Biochemist: A methionine, with three more close by in the same helical stretch, is the hallmark of this site on PTS Man IIB from Lactobacillaceae. The binder is a nanobody.

The target sequence is MIAALRVDERLIHGQISMSWSKALKLQGIVVANDKAASDNMQKMMLKMAAPSDIKTIISSVDNAIKLLNDERSHNMRLLVITTTVKDALTIADNVNEKPEQVNIGNAGKMDAKGDEVTLTKEVRLSPEEIEYLKKLVAEYPDTYFQGTPNMEKHMGKDLLKKLEK

The starting nanobody is QVQLAESGGGLVQAGGSLRLSCAASGRTFDIILLGWFRQAPGKERDFVAGIDVGDGSAYYADSVKGRFTITRDNYKNTLYLQMDSLKPEDTAVYYCKGVLSFPETGREYGVWGQGTLVTVSS

Here is the predicted structure of the unmutated complex.
């Protein structure tokens, strides 16, 4: 079962290891990212950054969907992480079992091109990514923006309403 | 059960060198990855270097490539980080990490050392 689907441009880092893994009672982490799946250095870095006693799989988006639709994953509490809203939407549209929650944690700071719109302190999105966010929020109205469980929580629908003004 | 103990940290001037050691003890046969992370004040813990125990492949963060060398002594179950051409931005607590894998149960989990402080003065 998918305990959470999270967008985080850093994939696995201290926020996952120290806060989200405990808050969500995770048994596994699935990193769904085509670039990371093909880069041995990034795979090692991510597996080494993973929380204690949590199996971590780094895979392409397509292989992550296959893994998540396998019956063996049904009884495991999984966090699924993507770097983009686009990839999160692709997963949400193609998994048989819906995520219990959708979280936008960190985005848009590492590869800024200048057309990004700031939604929170932690999240800037391109116009294209905002269109994917609108679709994701339409399917998951409770989509929320939060870096760590202790940070202020912002609802995606409220943030999108502010942009339309 | 695996325990990791770091040593070799200290104060050094910019351009200097240090060698960190990480002694692994306990059920070390299950370790598949060993490596180093560092945490600078006010920052998250970042990957520095890692080694695949099975094939010996070593990987480095871009910020340390060409200056740091990770090696492993199989006889002593000890991981080393040779740090040359040190810069003030290398100042951090350095943590050793191991990843264990149990293929028969499908379980993996990590073990951290306690950390060793490296201070590089300008």
């Amino acid at each position: 079962m998918i305990a959470a689907l999270r967008v985080d441009e850093r994939l696995i880092h201290g926020q996952i290891s120290m806060s989200w893994s405990k808050a969500l009672k995770l048994q596994g982490i699935v990193v769904a990212n085509d670039k990371a799946a093909s880069d041995n250095m990034q795979k090692m870095m991510l597996k080494m950054a993973a929380p204690s006693d949590i199996k971590t799989i780094i895979s392409s988006v397509d292989n992550a969907i296959k893994l998540l639709n396998d019956e063996r994953s049904h009884n495991m509490r999984l966090l699924v992480i993507t770097t983009t809203v686009k990839d999160a939407l692709t997963i949400a549209d193609n998994v048989n079992e819906k995520p219990e929650q959708v979280n936008i944690g960190n985005a848009g700071k590492m590869d800024a091109k200048g057309d990004e719109v700031t939604l929170t302190k932690e999240v800037r999105l391109s116009p294209e990514e905002i269109e994917y966010l609108k679709k994701l929020v339409a399917e998951y109205p409770d989509t929320y923006f939060q870096g760590t469980p202790n940070m202020e929580k912002h609802m995606g629908k409220d943030l999108l309403k502010k942009l339309e003004k | 059960q695996v325990q990791l103990a770091e040593s070799g940290g200290g104060l050094v001037q910019a351009g200097g060198s240090l060698r960190l050691s990480c002694a692994a003890s306990g059920r070390t046969f299950d370790i598949i990855l060993l490596g180093w992370f560092r945490q600078a004040p006010g920052k998250e813990r970042d990957f520095v270097a890692g080694i695949d125990v099975g094939d010996g492949s070593a990987y480095y963060a871009d910020s340390v490539k060409g200056r740091f060398t990770i090696t492993r002594d199989n006889y002593k179950n000890t991981l080393y980080l040779q740090m040359d051409s040190l810069k003030p931005e290398d100042t951090a607590v350095y943590y050793c990490k191991g990843v264990l894998s149990f293929p028969e149960t499908g379980r993996e989990y990590g073990v951290w050392g306690q950390g060793t402080l490296v201070t590089v003065s300008s």

How do they meet?

Structural biologist: Every structure and outcome here is a computed prediction, with no experimental measurement behind it. Numbering runs sequentially along each chain, without an antibody scheme.

That methionine is the target's M48, surrounded by the binder's L33, F37, K97 and V99. The binder's F47 and Y59 cover the target's M41, M44 and M45, while framework residues E44 and D46 form salt bridges with the target's R10. CDR3 runs along the target from S52 to K55.

Biochemist: With that as the parent sequence, what about L to I at position 33, G to Q at 50, E to G at 108 and Y to E at 109?

Structural biologist: This candidate is predicted to be very damaging. It has no reliable pose. In the parent, E108 forms a salt bridge with the target's K47, and Y109 rests against the target's D53. Glycine cannot make that bridge, and glutamate might repel D53, but the four effects cannot be separated.

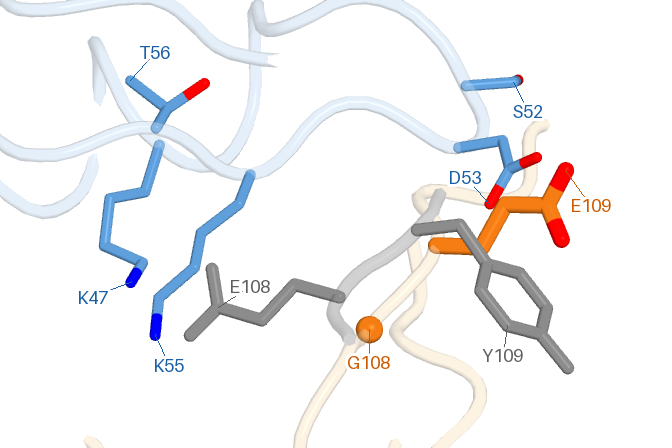
E to G at 108 and Y to E at 109 are overlaid on the parent pose, with old side chains gray, new ones orange, and target residues including K47 and D53 blue. The close-ups each come from a single predicted structure, whose polar contacts are dashed; the text follows the consensus of the predictions, so the two can differ.

Biochemist: And I to L at position 51, Y to W at 59, G to Q at 106 and R to N at 107?

Structural biologist: They are expected to reduce affinity sharply, and the placement becomes uncertain. Asparagine lacks the charge that pairs R107 with the target's D53, and tryptophan may fit poorly where Y59 lies on the target's N40, M41 and M44. Either could contribute.

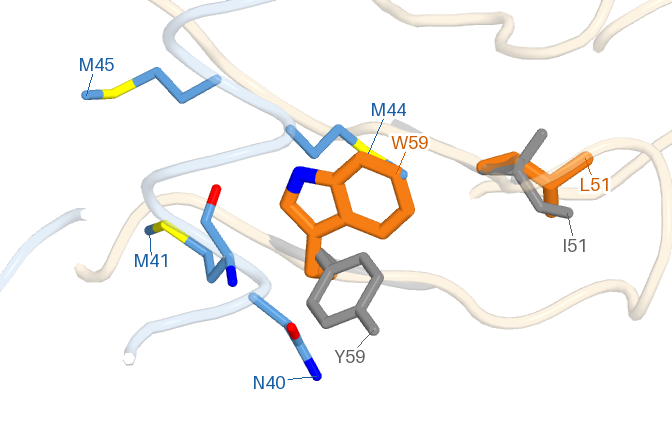
Y to W at 59 and I to L at 51 are overlaid on the parent pose near target N40, M41 and M44.

Biochemist: What does G to D at position 50 do alone?

Structural biologist: The predicted effect is strongly negative. This CDR2 glycine just grazes the target's M44 and M48. No dependable pose emerges with aspartate, but it plausibly brings both bulk and charge into a cramped, nonpolar spot.

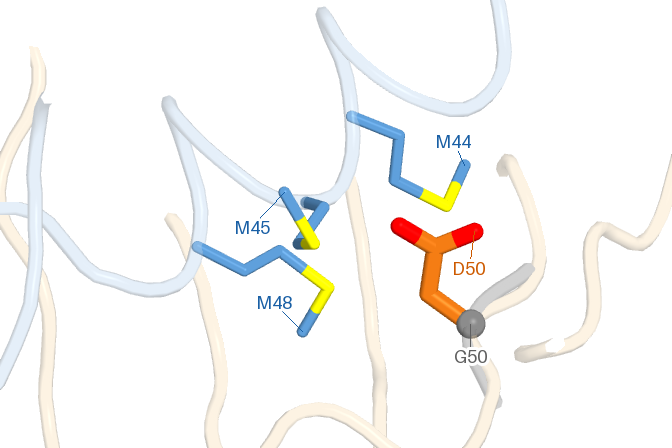
G to D at 50 is overlaid on the parent pose beside target M44, M45 and M48.

Biochemist: How about G to L at position 50, with K to G at 97?

Structural biologist: That candidate is predicted to bind far more weakly, with no settled arrangement. K97 in CDR3 lies against the target's M48 and hydrogen bonds to the target backbone at M48 and A50. Glycine removes that side chain, while leucine may crowd the helix despite being hydrophobic.

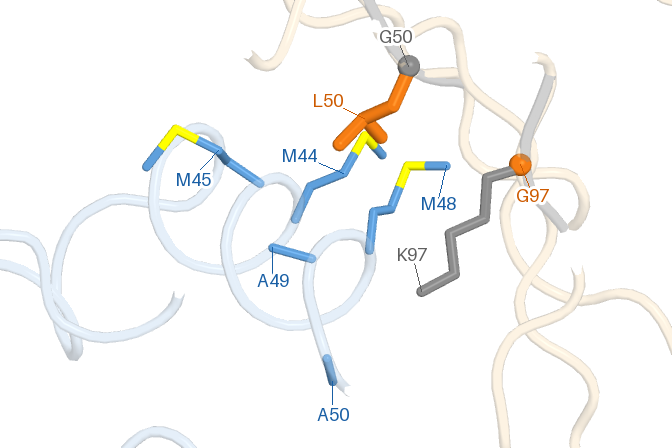
K to G at 97 and G to L at 50 are overlaid on the parent pose near target M44, M48 and A50.

Biochemist: And E to Y at position 108?

Structural biologist: It is predicted to be highly deleterious. The parent's E108 pairs with the target's K47, leans on its K55 and shares a backbone hydrogen bond with its I54. Tyrosine leaves the pose unresolved, so I can only infer that the lost charge or added ring is responsible.

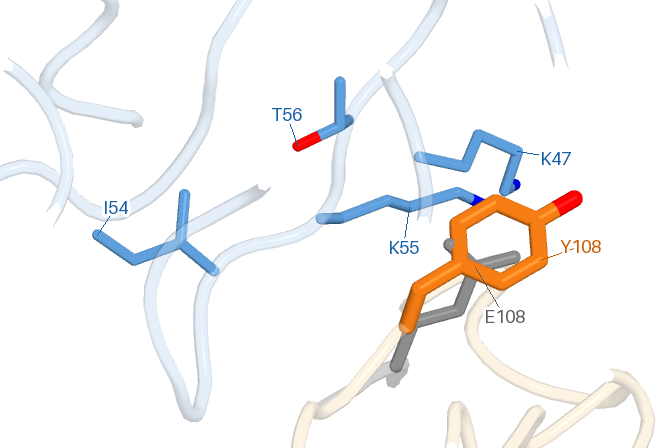
E to Y at 108 is overlaid on the parent pose with target K47, I54 and K55.

Biochemist: What about V to N at position 99?

Structural biologist: This is expected to enhance affinity. Valine simply rests on the target's M48. Asparagine keeps that contact and adds a hydrogen bond to the target's K47 backbone, which probably explains the gain. Elsewhere, the binder's F47 reaches target M41, and K97 loses its bond to target A50. This candidate becomes the parent sequence.

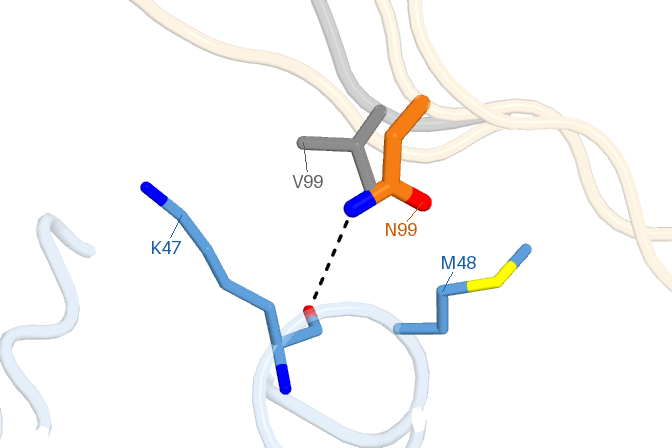
V to N at 99 is shown with target K47 and M48.

Biochemist: On that parent, what does G to S at position 110 do?

Structural biologist: The predicted effect is large and negative. Yet both residues make the same backbone hydrogen bond to the target's S52. The binder's K97 regains its bond to target A50 and F47 leaves target M41, which hardly explains such a drop.

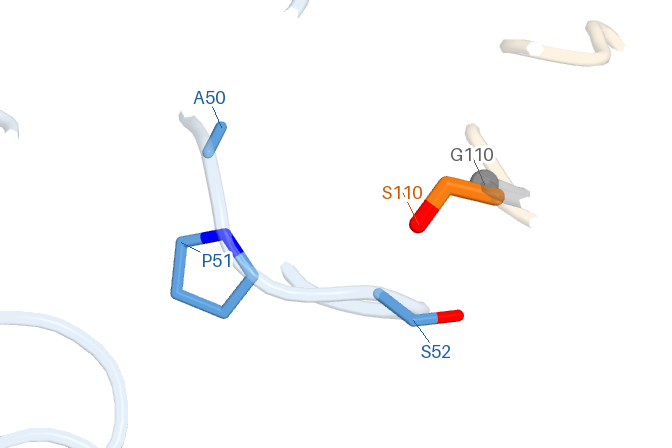
G to S at 110 is shown beside target A50, P51 and S52.

Biochemist: Suppose we take L to F at position 34, G to Y at 50, S to L at 57 and G to Y at 110?

Structural biologist: Together they are predicted to be severely damaging. The parent's L34, G50 and S57 only brush the target's methionines, and G110 bonds to its S52. All four residues grow, so crowding is plausible, though there is no trustworthy pose to show it.

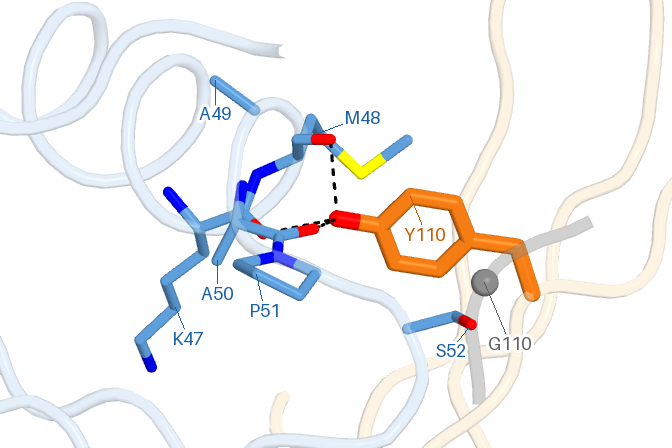
G to Y at 110 is shown with the target stretch from K47 to S52.

Biochemist: And I to P at position 51 with Y to H at 109?

Structural biologist: The pair is expected to reduce affinity greatly. The binder shifts, and P51 meets the target's M41, M44 and M48, where isoleucine only skimmed M44. However, H109 gives up the contact with target D53, and the binder's E44 loses target R10 and H13. The extra methionine contact apparently cannot compensate.

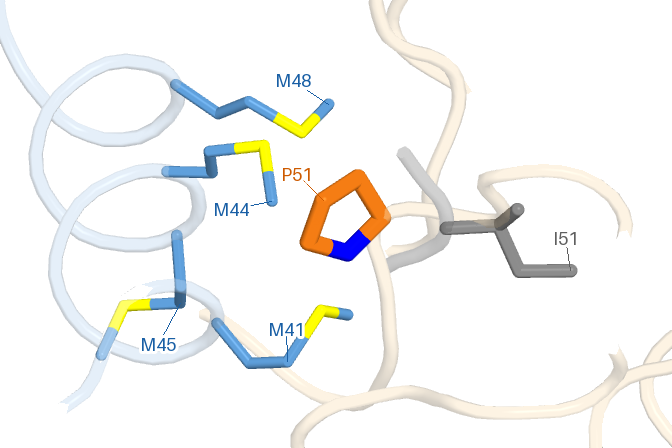
I to P at 51 is shown near target M41, M44 and M48, with the parent overlaid on the new pose.

Biochemist: What about N to Q at position 99 and R to Q at 107?

Structural biologist: This candidate is predicted to bind much more weakly. Q99, one methylene longer, loses the bond to the target's K47 backbone and scarcely reaches its M48. Q107 loses the salt bridge to target D53, and Y109 leaves that residue too. Either substitution could be costly.

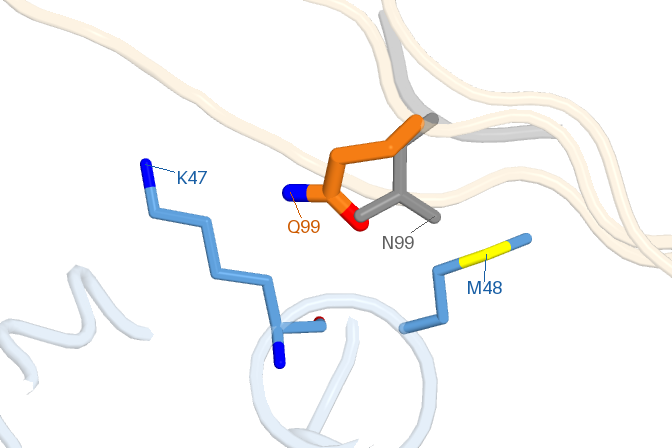
N to Q at 99 is shown with target K47 and M48.

Biochemist: How about L to Y at position 33, G to R at 54, Y to L at 109 and G to S at 110?

Structural biologist: The combination is predicted to be advantageous, and all four enter the parent sequence. In CDR1, L33 at this stage contacts only the target's M48, whereas Y33 spans its M44, K47 and M48. R54 makes no lasting contact, L109 still rests on target D53, and S110 still bonds to target S52. The binder's K97 and E108 gain bonds to the target backbone at A50 and D53, respectively.

The broad tyrosine ring may help, but its effect isn't isolated. S110 is predicted to be damaging alone, so its context seems to matter.

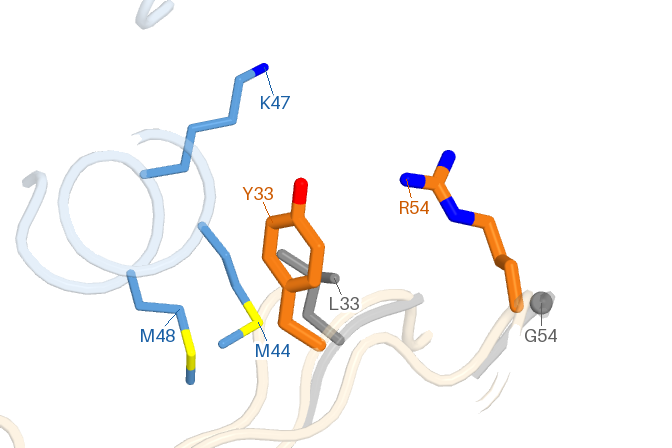
L to Y at 33 and G to R at 54 are shown with target M44, K47 and M48.

Biochemist: And G to R at position 50?

Structural biologist: That is predicted to be strongly deleterious, and no credible pose remains. Glycine sits at the edge of the target's M44. Since acidic and basic replacements both fare badly alone, lack of room is a likelier cause than the sign of the charge.

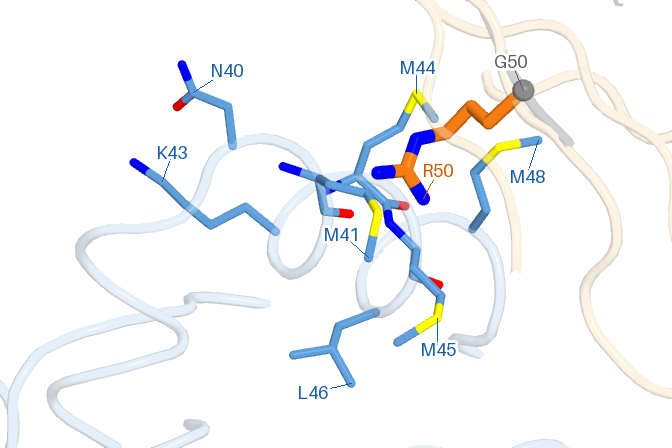
G to R at 50 is overlaid on the parent pose near target M44, M45 and M48.

Biochemist: What of L to R at position 109 with S to T at 110?

Structural biologist: Much weaker binding is predicted. Arginine might seem suited to the target's D53, where L109 rests, but the complex becomes uncertain. Branched threonine could disturb the backbone bond to target S52, though neither substitution can be singled out.

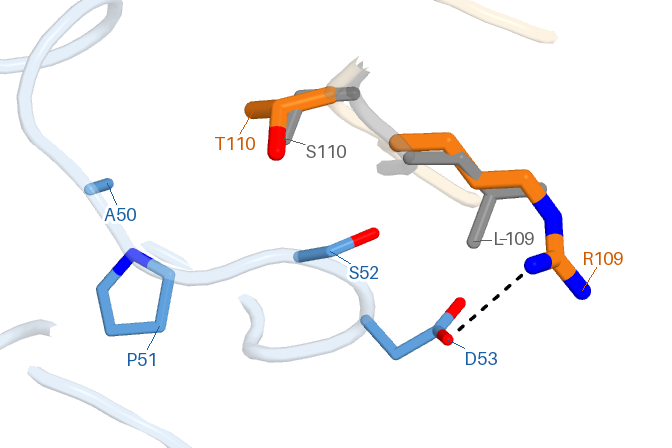
L to R at 109 and S to T at 110 are shown near target S52 and D53.

Biochemist: And F to D at position 29 with E to A at 104?

Structural biologist: This candidate is predicted to bind more tightly and becomes the parent sequence. Neither position, in CDR1 and CDR3 respectively, holds a consistent contact with the target before or after, so the contacts don't explain the gain.

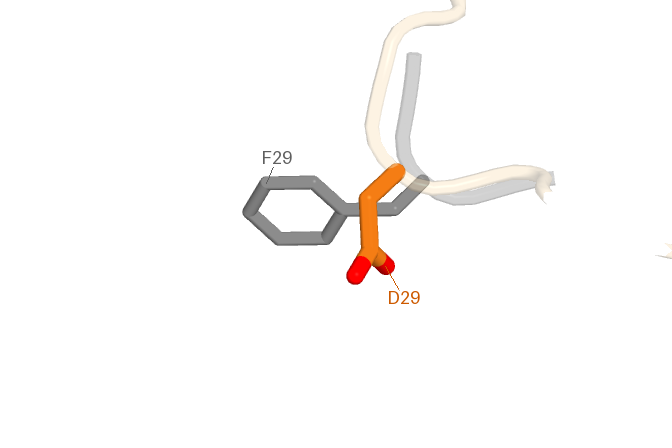
F to D at 29 is shown, with no target residue near enough to draw.

Biochemist: What about Y to W at position 59 and E to F at 108?

Structural biologist: The predicted effect is heavily negative, with no clear pose. Y59 in CDR2 covers the target's N40, M41 and M44, while E108 now lies on target K55 and bonds to the target backbone at D53 and T56. Phenylalanine's side chain cannot hydrogen bond, and tryptophan may be too large.

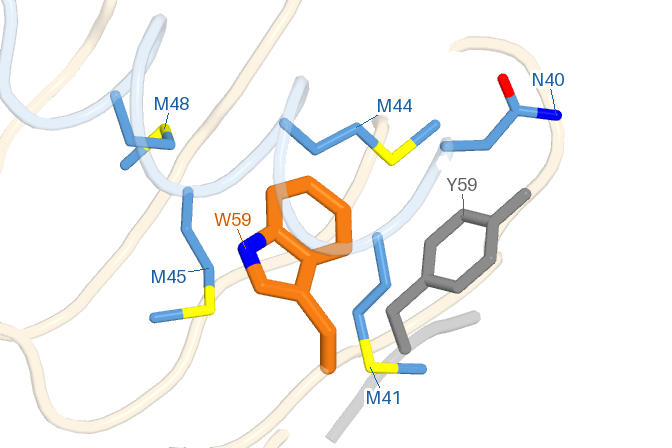
Y to W at 59 is shown near target N40, M41 and M44.

Biochemist: And F to L at position 102?

Structural biologist: It is predicted to be neutral. Neither side chain at this CDR3 position steadily engages the target, and the parent sequence keeps phenylalanine.

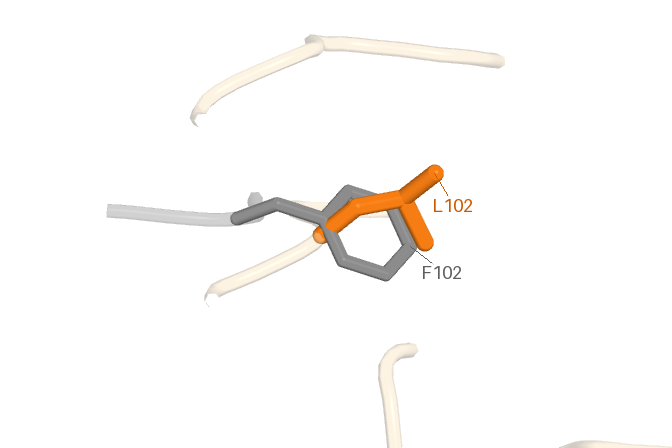
F to L at 102 is shown, with no target residue in drawing range.

Biochemist: What does S to Y at position 101 do?

Structural biologist: It is predicted to be tolerated, with essentially no change. Like serine, the larger ring finds no stable partner on the target, and it is not carried forward.

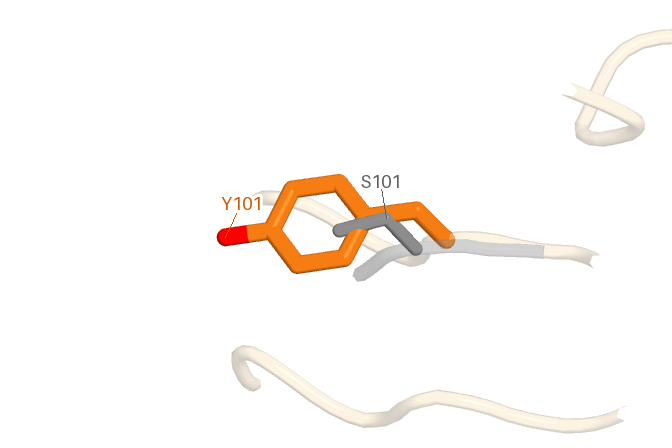
S to Y at 101 is shown, with no target residue close enough to include.

Biochemist: Which design comes out best overall?

Structural biologist: The one carrying D29, Y33, R54, N99, A104, L109 and S110. It is predicted to bind far more tightly than the starting nanobody, with a confidently modelled interface.

Its sequence is QVQLAESGGGLVQAGGSLRLSCAASGRTDDIIYLGWFRQAPGKERDFVAGIDVRDGSAYYADSVKGRFTITRDNYKNTLYLQMDSLKPEDTAVYYCKGNLSFPATGRELSVWGQGTLVTVSS

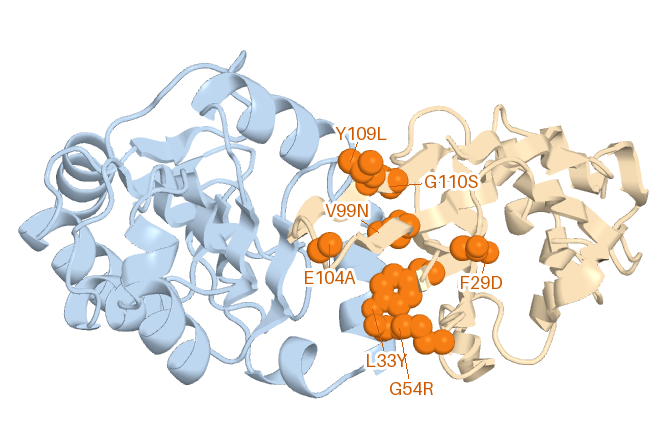
The whole final complex is shown with the target pale blue, the binder pale orange and side chains that differ from the start as orange spheres.

Biochemist: So what does this target want from a binder?

Structural biologist: The predictions favor aromatic cover for its methionines, supplied by the binder's Y33, F37, F47 and Y59. They also favor side chains that rest on target M48 while hydrogen bonding to nearby backbone, as K97 and N99 do. Around that core, the binder's acidic E44 and D46 meet target R10, and its basic R107 meets target D53. E108, L109 and S110 follow the target from S52 to T56, although serine is favored only alongside its accompanying substitutions.

The predictions argue for keeping glycine at binder position 50 and avoiding an aromatic ring at 108. Tryptophan at 59, charged residues at 109 and the loss of K97, N99 or R107 also look unfavorable, but that evidence comes from combined substitutions.